# Fitting a minibinder to an AraC family regulator

A glutamate on a strand of this target places a charged side chain in a site built largely from hydrophobic and aromatic residues, with more acidic groups around the rim. The target is an AraC family transcriptional regulator from unclassified Actinomycetota, possibly just one domain of it. All structures and outcomes here are computer predictions, with no binding measured.

Target sequence: MPEVNPHLEVMPAWVRAGIRVQVPMAELHETFGPIYEKVSNAVTAGGGDIIGPAYACYFGEPTDIIDVEIGFGISAPIVSDELTVTQVPSAEVVVGTHIGPYEQLEDSYEKLVPWMVTNDIDLADHMYELYDTMPGDDPAGPITRLVFPMR

Starting binder, 75 residues: MTKAERVKLLEDFLEIVGNYYDDLTPEAKEMVDYNINRLKGYLLPEESNPLEMYPPIHLVMKILHIIEQDLINQQ

Modelled complex:
Amino acid sequence: MPEVNPHLEVMPAWVRAGIRVQVPMAELHETFGPIYEKVSNAVTAGGGDIIGPAYACYFGEPTDIIDVEIGFGISAPIVSDELTVTQVPSAEVVVGTHIGPYEQLEDSYEKLVPWMVTNDIDLADHMYELYDTMPGDDPAGPITRLVFPMR
Amino acid sequence: MTKAERVKLLEDFLEIVGNYYDDLTPEAKEMVDYNINRLKGYLLPEESNPLEMYPPIHLVMKILHIIEQDLINQQ
């Protein structure tokens, strides 16, 4: 399989529902699971349907405090007191694909980030990890898209 | 992140790991040591690189997961 395969594509509009937190990096490993469960329950309580990938959306310049929204793509906007629901417009993005264990994701960033620098990509203030499959779903390992919206 | 911030992040994280390290099985110690070495490579590279702007969160999470699973398995 080709590694990462950095390229530009148009990502269609979608709706995401999540919870945004600011947590120390050392606390992230225990943060994701409870938040995904909370988001899933809140989407159901709001009458919504999860249809898209689980995602992490990282905001801003990285520090030891991670500003991240954790959630799922949903079929249509809902009203919720617990969730941030965002209608994401269609956008041109840089995408790279990571196939393998999550602890190897840094290796994929190592290929993708220099590609973006070489190609003079002007990035938005956020990026996504889209978890297209889970461990065990695919013999090659989990599939994660690294998505960097432009502008 | 500045280099000073990356050094502090590493120091703070190693203190957390150090709170549990002596309680780990030899196998978990090896896995933790390996991944800490990778983490140091990303946080404090010998040469400046674009990845200095992207914290290695997945390595941090992996190390803590190894520790957590090893301690649970010993109960």
């Amino acid at each position: 399989m080709p590694e990462v395969n950095p390229h530009l594509e148009v990502m269609p509009a979608w709706v995401r529902a999540g919870i945004r937190v600011q947590v120390p990096m050392a606390e992230l490993h225990e943060t994701f699971g409870p938040i995904y469960e909370k988001v899933s329950n809140a989407v159901t309580a709001g009458g919504g349907d999860i249809i898209g990938p689980a995602y992490a959306c990282y905001f801003g310049e990285p520090t030891d405090i991670i500003d991240v929204e954790i959630g799922f793509g949903i079929s249509a906007p809902i009203v919720s007191d617990e969730l941030t629901v965002t209608q994401v417009p269609s956008a041109e993005v840089v995408v790279g694909t990571h196939i393998g264990p999550y602890e190897q994701l840094e290796d994929s960033y190592e290929k993708l980030v220099p590609w973006m620098v070489t190609n003079d990509i002007d990035l938005a203030d956020h990026m996504y990890e889209l978890y297209d499959t889970m461990p065990g779903d695919d013999p090659a390992g989990p599939i994660t898209r690294l998505v960097f919206p432009m502008r | 992140m500045t280099k000073a911030e990356r050094v502090k992040l590493l120091e703070d994280f190693l203190e957390i790991v150090g709170n549990y390290y002596d309680d780990l099985t030899p196998e978990a110690k090896e896995m933790v040591d390996y991944n800490i070495n990778r983490l140091k490579g990303y946080l404090l590279p010998e040469e400046s690189n674009p990845l200095e702007m992207y914290p290695p969160i997945h390595l941090v999470m992996k190390i803590l997961h190894i520790i957590e699973q090893d301690l649970i398995n010993q109960q």

Helix 3 of the binder supplies most of the starting interface, and its His58 hydrogen-bonds to that glutamate, target Glu129. Every change is made in the binder, and each candidate is compared with the baseline, the best design so far.

## The start of helix 3

What does Leu51→Tyr do?

Prediction: The effect is large and positive, and this candidate becomes the baseline. Leucine touched target Tyr109, Glu110 and Val113; tyrosine keeps Val113 and reaches the hydrophobic Met116, Val117 and Leu123. The binder also resettles: its Tyr54 now lies against target Tyr58, Pro62, Tyr109, Met127 and Phe148, and its Arg38 adds salt bridges to target Glu106 and Glu110. The benefit may owe as much to this shift as to the ring itself.

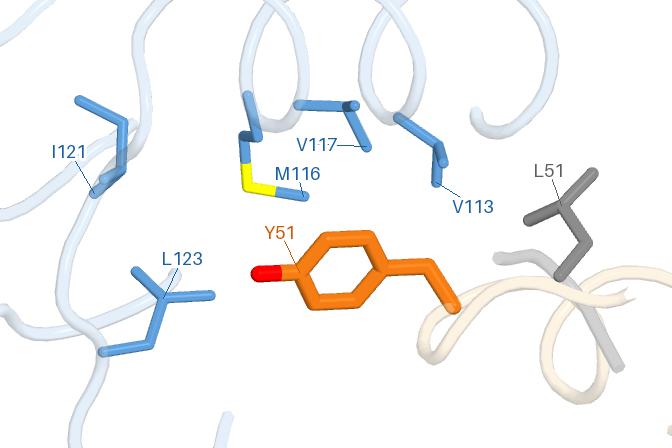
Leu51→Tyr near target Val113, Met116, Val117 and Leu123, with the old binder overlaid on the new pose (old side chain gray, new orange, target residues blue). The close-ups each come from a single predicted structure, whose polar contacts are dashed; the text goes by what most predictions agree on, which may be fewer bonds.

## The face around binder position 57

How does Ile57→Phe/Lys62→Asn compare?

Prediction: Affinity is much lower. Phenylalanine keeps isoleucine's contacts with target Met25, Tyr58, Pro62 and Ile66 and adds Leu28, while asparagine replaces lysine's salt bridge to target Glu106 with a hydrogen bond. Binder Glu52 also comes close to target Glu61, a like charge. A crowding ring or poorer charge pairing could be responsible.

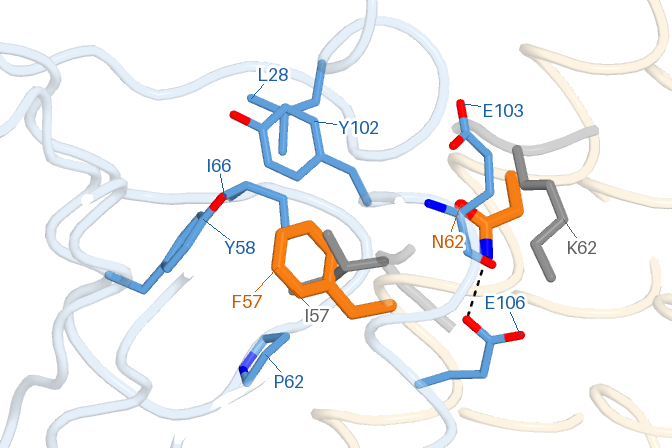
Ile57→Phe/Lys62→Asn with target Leu28, Tyr58, Pro62, Ile66, Glu103 and Glu106.

What follows from Ile57→Glu/Val60→Phe/Leu64→Ala?

Prediction: The effect is strongly negative, and the binder cannot be placed reliably. The original residues covered target Met25, Ala26, His29 and the pocket around Ile66. Burying a carboxylate in that oily pocket is probably costly, though added bulk at 60 and lost bulk at 64 may contribute.

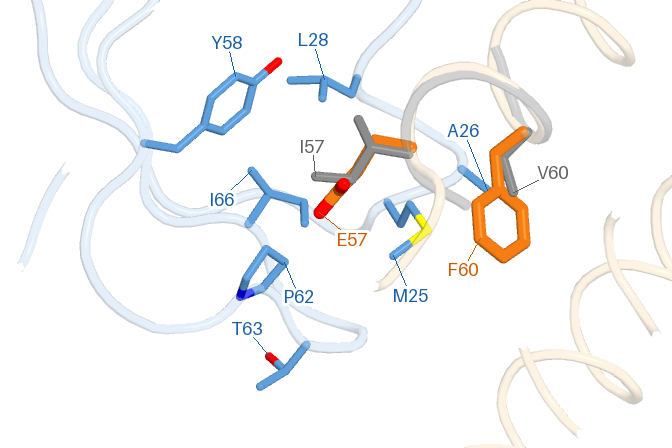
Ile57→Glu/Val60→Phe, overlaid on the earlier pose, with target Met25, Ala26, Tyr58 and Ile66.

And Tyr54→Asn/Ile57→Val?

Prediction: Affinity falls sharply, with no dependable binding position. Both changes shrink side chains that lay against target Tyr58 and Pro62, and one swaps a broad ring for a polar amide. Together they plausibly leave the hydrophobic center underfilled.

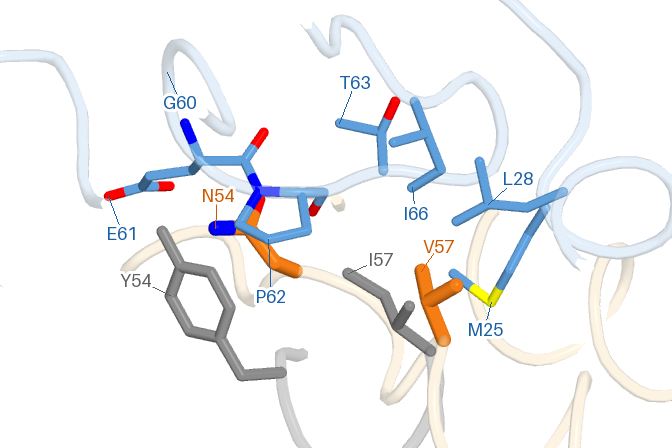
Tyr54→Asn/Ile57→Val, overlaid on the earlier pose, with target Met25, Leu28, Pro62 and Ile66.

## Along the target's acidic helix

What happens with Pro55→Ile/His65→Phe?

Prediction: Affinity is much higher, and both changes enter the baseline. Position 55 moves from target Glu106 and Tyr109 to Tyr109 and Glu110, while phenylalanine rests on target Glu103, which histidine only grazed. Added nonpolar surface may help, as may removing a proline from the helix, but neither change is tested alone.

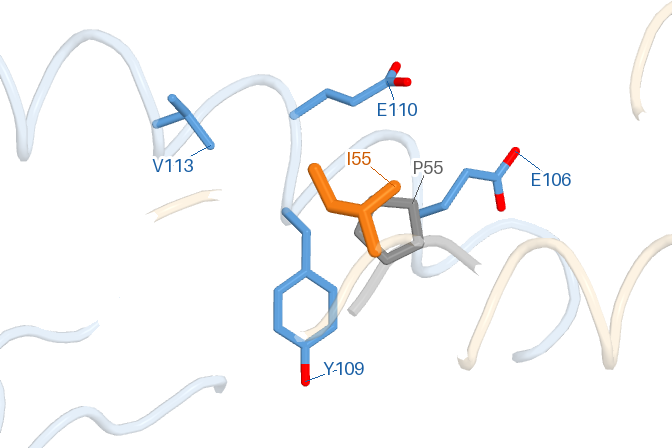
Pro55→Ile with target Glu106, Tyr109, Glu110 and Val113.

Where does Asn49→His/Phe65→Trp lead?

Prediction: Affinity is about the same, so the baseline stands. Histidine, in the loop before helix 3, makes fuller contact with target Val117, but binder Tyr51 loses that same partner. Tryptophan sits on target Glu103 as phenylalanine did.

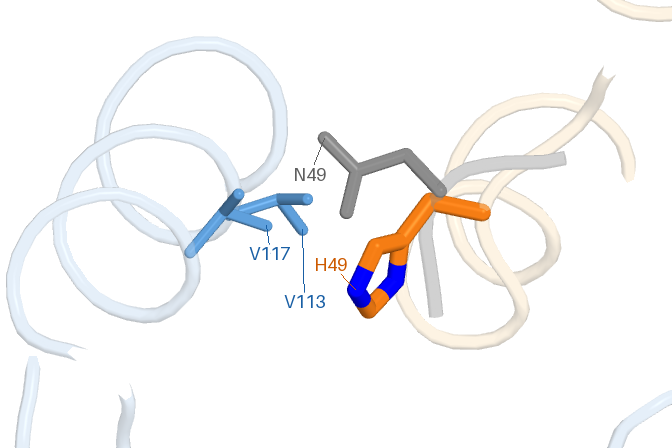
Asn49→His with target Val113 and Val117.

## The central rings and their neighbors

What is the effect of Tyr51→Met/His58→Phe/Leu59→Arg?

Prediction: It is strongly negative, and no trustworthy pose emerges. In the baseline, Tyr51 hydrogen-bonds to the backbone of target Ile121, Leu59 touches target Glu106, and His58 bonds to target Glu129 beside Leu105 and Tyr109. Phenylalanine cannot give Glu129 a polar partner, a plausible cause that the other two changes prevent us from confirming.

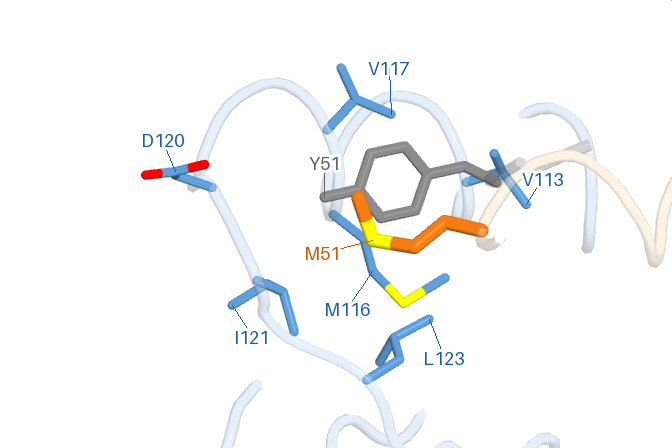
Tyr51→Met with target Val113, Met116, Val117, Ile121 and Leu123.

How does Tyr54→Phe/Val60→Leu fare?

Prediction: Affinity is far lower. Phenylalanine keeps the tyrosine's partners and leucine stays on target Met25, although binder Ile57 loses target Tyr58. The contacts do not explain so large a drop; either the missing hydroxyl or the extra bulk at 60 could matter.

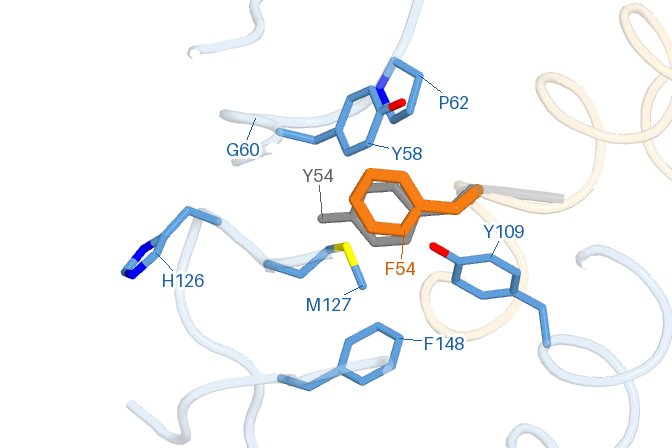
Tyr54→Phe with target Tyr58, Gly60, Pro62, Tyr109, Met127 and Phe148.

## Around target Met25 and His29

What does Pro50→Arg/Leu64→Arg bring?

Prediction: The effect is roughly neutral, and neither change is kept. Arg50 touches target Glu61, and Arg64 stays on target His29 while hydrogen-bonding to the backbone of Ala26. Binder Tyr51 meanwhile loses target Val117 and Ile121, so gains and losses may cancel.

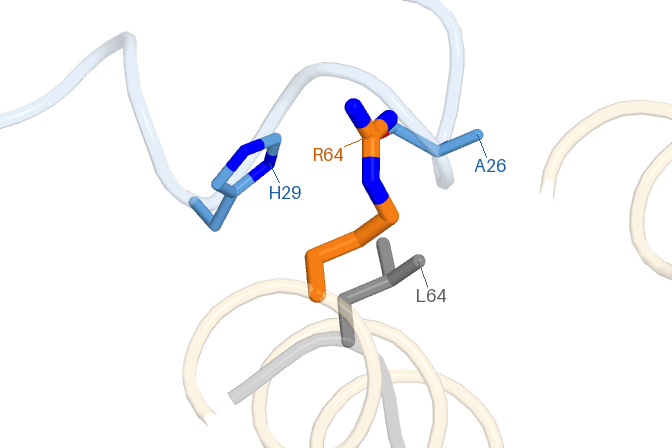
Leu64→Arg with target Ala26 and His29.

What about Leu9→Glu/Met61→Gly?

Prediction: Affinity is lower. On helix 1, glutamate keeps leucine's contacts with target Met25 and Asp64, but sets one acid beside another. Glycine gives up methionine's packing against target Leu28 and His29 and may loosen helix 3. Either could account for the decline.

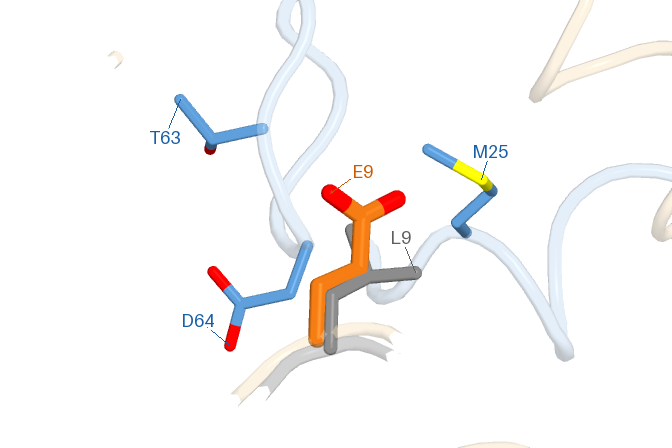
Leu9→Glu with target Met25, Thr63 and Asp64.

## Helix 3 and the target's Gly60 loop

How does Tyr51→Leu/Pro56→Ala/Ile57→Leu turn out?

Prediction: The effect is positive, and all three changes carry forward. Leu57 adds target Leu28 to isoleucine's contacts, and binder Tyr54 gains a hydrogen bond to the backbone of target Gly60. Ala56, like the proline, only brushes target Met25 but may suit the helix better. Leu51 keeps just target Val113 and Leu123, so the tyrosine that helped earlier appears dispensable in this setting.

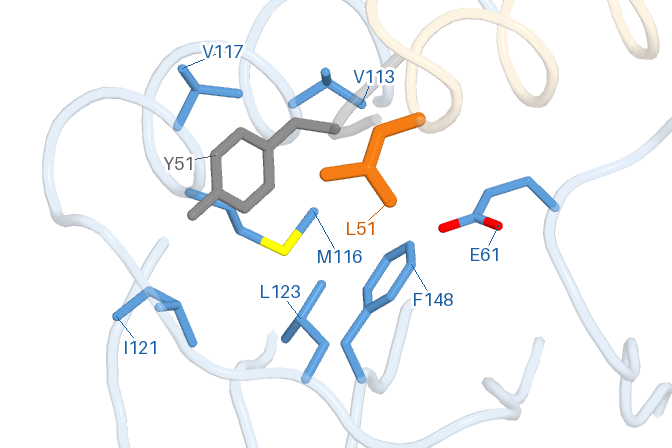
Tyr51→Leu with target Val113, Met116, Val117, Leu123 and Phe148.

What does Pro50→Trp do?

Prediction: Affinity hardly moves, and proline stays. The large ring keeps target Glu61 and adds Leu123, while binder Tyr54 loses Glu61. Extra surface at this edge seems to offer little.

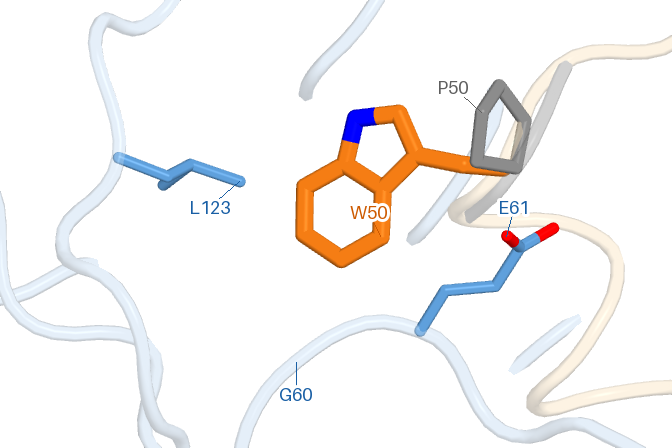
Pro50→Trp with target Gly60, Glu61 and Leu123.

## The rim of the site

How does Glu68→Asp compare?

Prediction: The effect is about neutral, and the baseline holds. The shorter acid, late in helix 3, loses glutamate's hydrogen bond to target His29, suggesting that this bond contributes little.

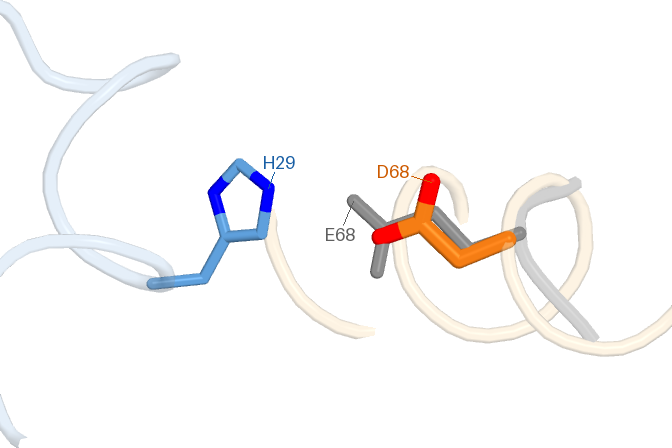
Glu68→Asp with target His29.

And Phe13→Tyr, on helix 1?

Prediction: Affinity is essentially unchanged, so phenylalanine remains. Tyrosine turns a glancing touch on target Ala26 into closer packing, apparently too minor a gain to matter.

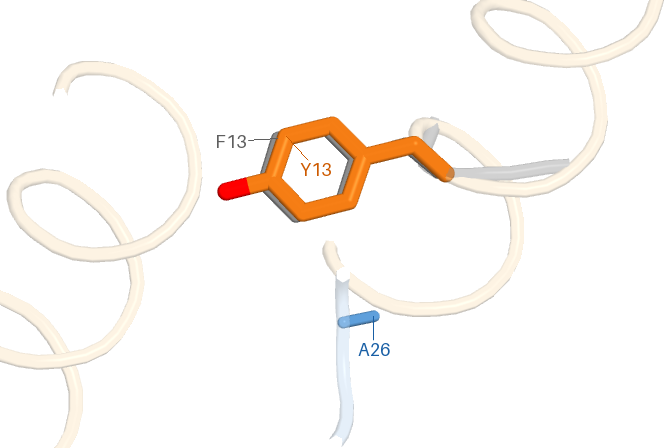
Phe13→Tyr with target Ala26.

What results from Pro50→Ala/Leu51→Ile/Leu59→Phe?

Prediction: The effect is negative. Ala50 and Phe59 keep their predecessors' partners, target Glu61 and Glu106, while Ile51 trades target Leu123 for Met116 and Phe148. On helix 2, binder Arg38 loses its salt bridges to target Glu106 and Asp107. The new ring beside Glu106 may displace it, though that is not tested separately.

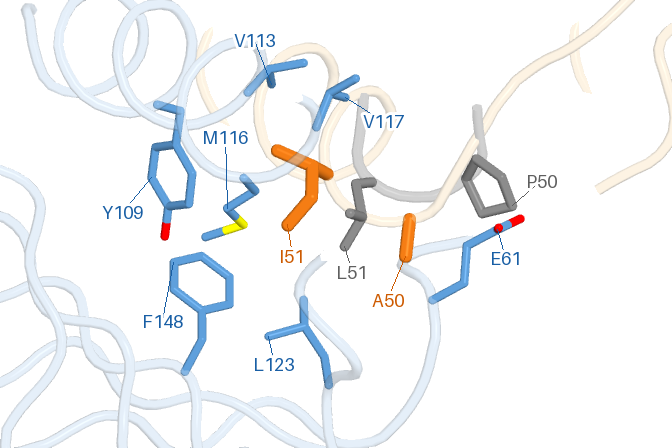
Pro50→Ala/Leu51→Ile with target Glu61, Val113, Met116, Leu123 and Phe148.

What does Phe65→Trp do alone?

Prediction: Affinity stays about level, and the change is not adopted. Both rings lie on target Glu103, so the larger one seems to add nothing useful.

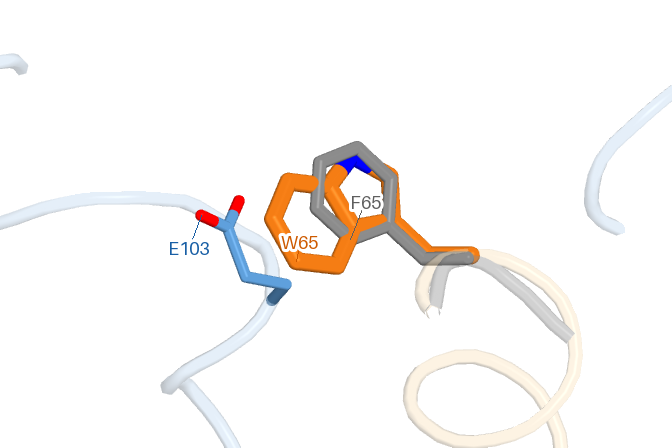
Phe65→Trp with target Glu103.

## The whole interface

The best design is the Tyr51→Leu/Pro56→Ala/Ile57→Leu candidate, with a confidently modelled interface and much higher predicted affinity than the start. Because position 51 returns to leucine, its net changes are Pro55→Ile/Pro56→Ala/Ile57→Leu/His65→Phe.

Final binder: MTKAERVKLLEDFLEIVGNYYDDLTPEAKEMVDYNINRLKGYLLPEESNPLEMYIALHLVMKILFIIEQDLINQQ

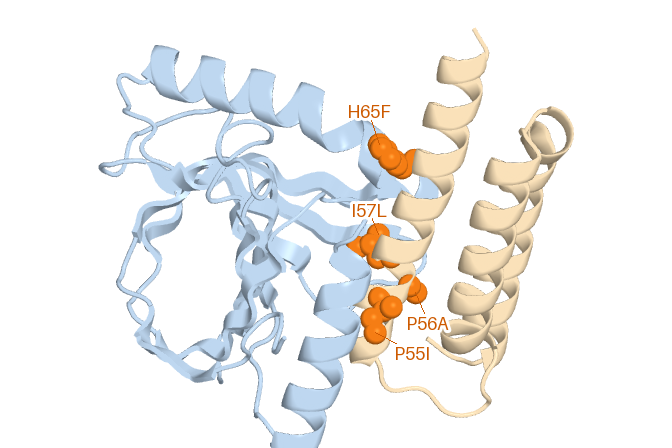
The final complex, with the target pale blue, the binder pale orange and side chains that differ from the start as orange spheres.

The predictions favor a helix 3 anchored by three side chains: tyrosine at 54 against target Tyr58, Tyr109 and Phe148; leucine or isoleucine at 57 in the pocket of target Met25 and Ile66; and histidine at 58 to pair with target Glu129. Around them, they favor leucine or tyrosine at 51, isoleucine at 55, valine at 60, methionine at 61 and an aromatic ring at 65. Binder Arg38 and Lys62 supply positive charge to the acidic helix carrying target Glu106, while positions 13, 50 and 68 tolerate the alternatives tried.

The predictions argue against shrinking or charging the hydrophobic anchors, enlarging position 60, stripping the side chain from 61, or removing the partners of the target's acids. These warnings come from combined changes, so each individual cause remains an inference.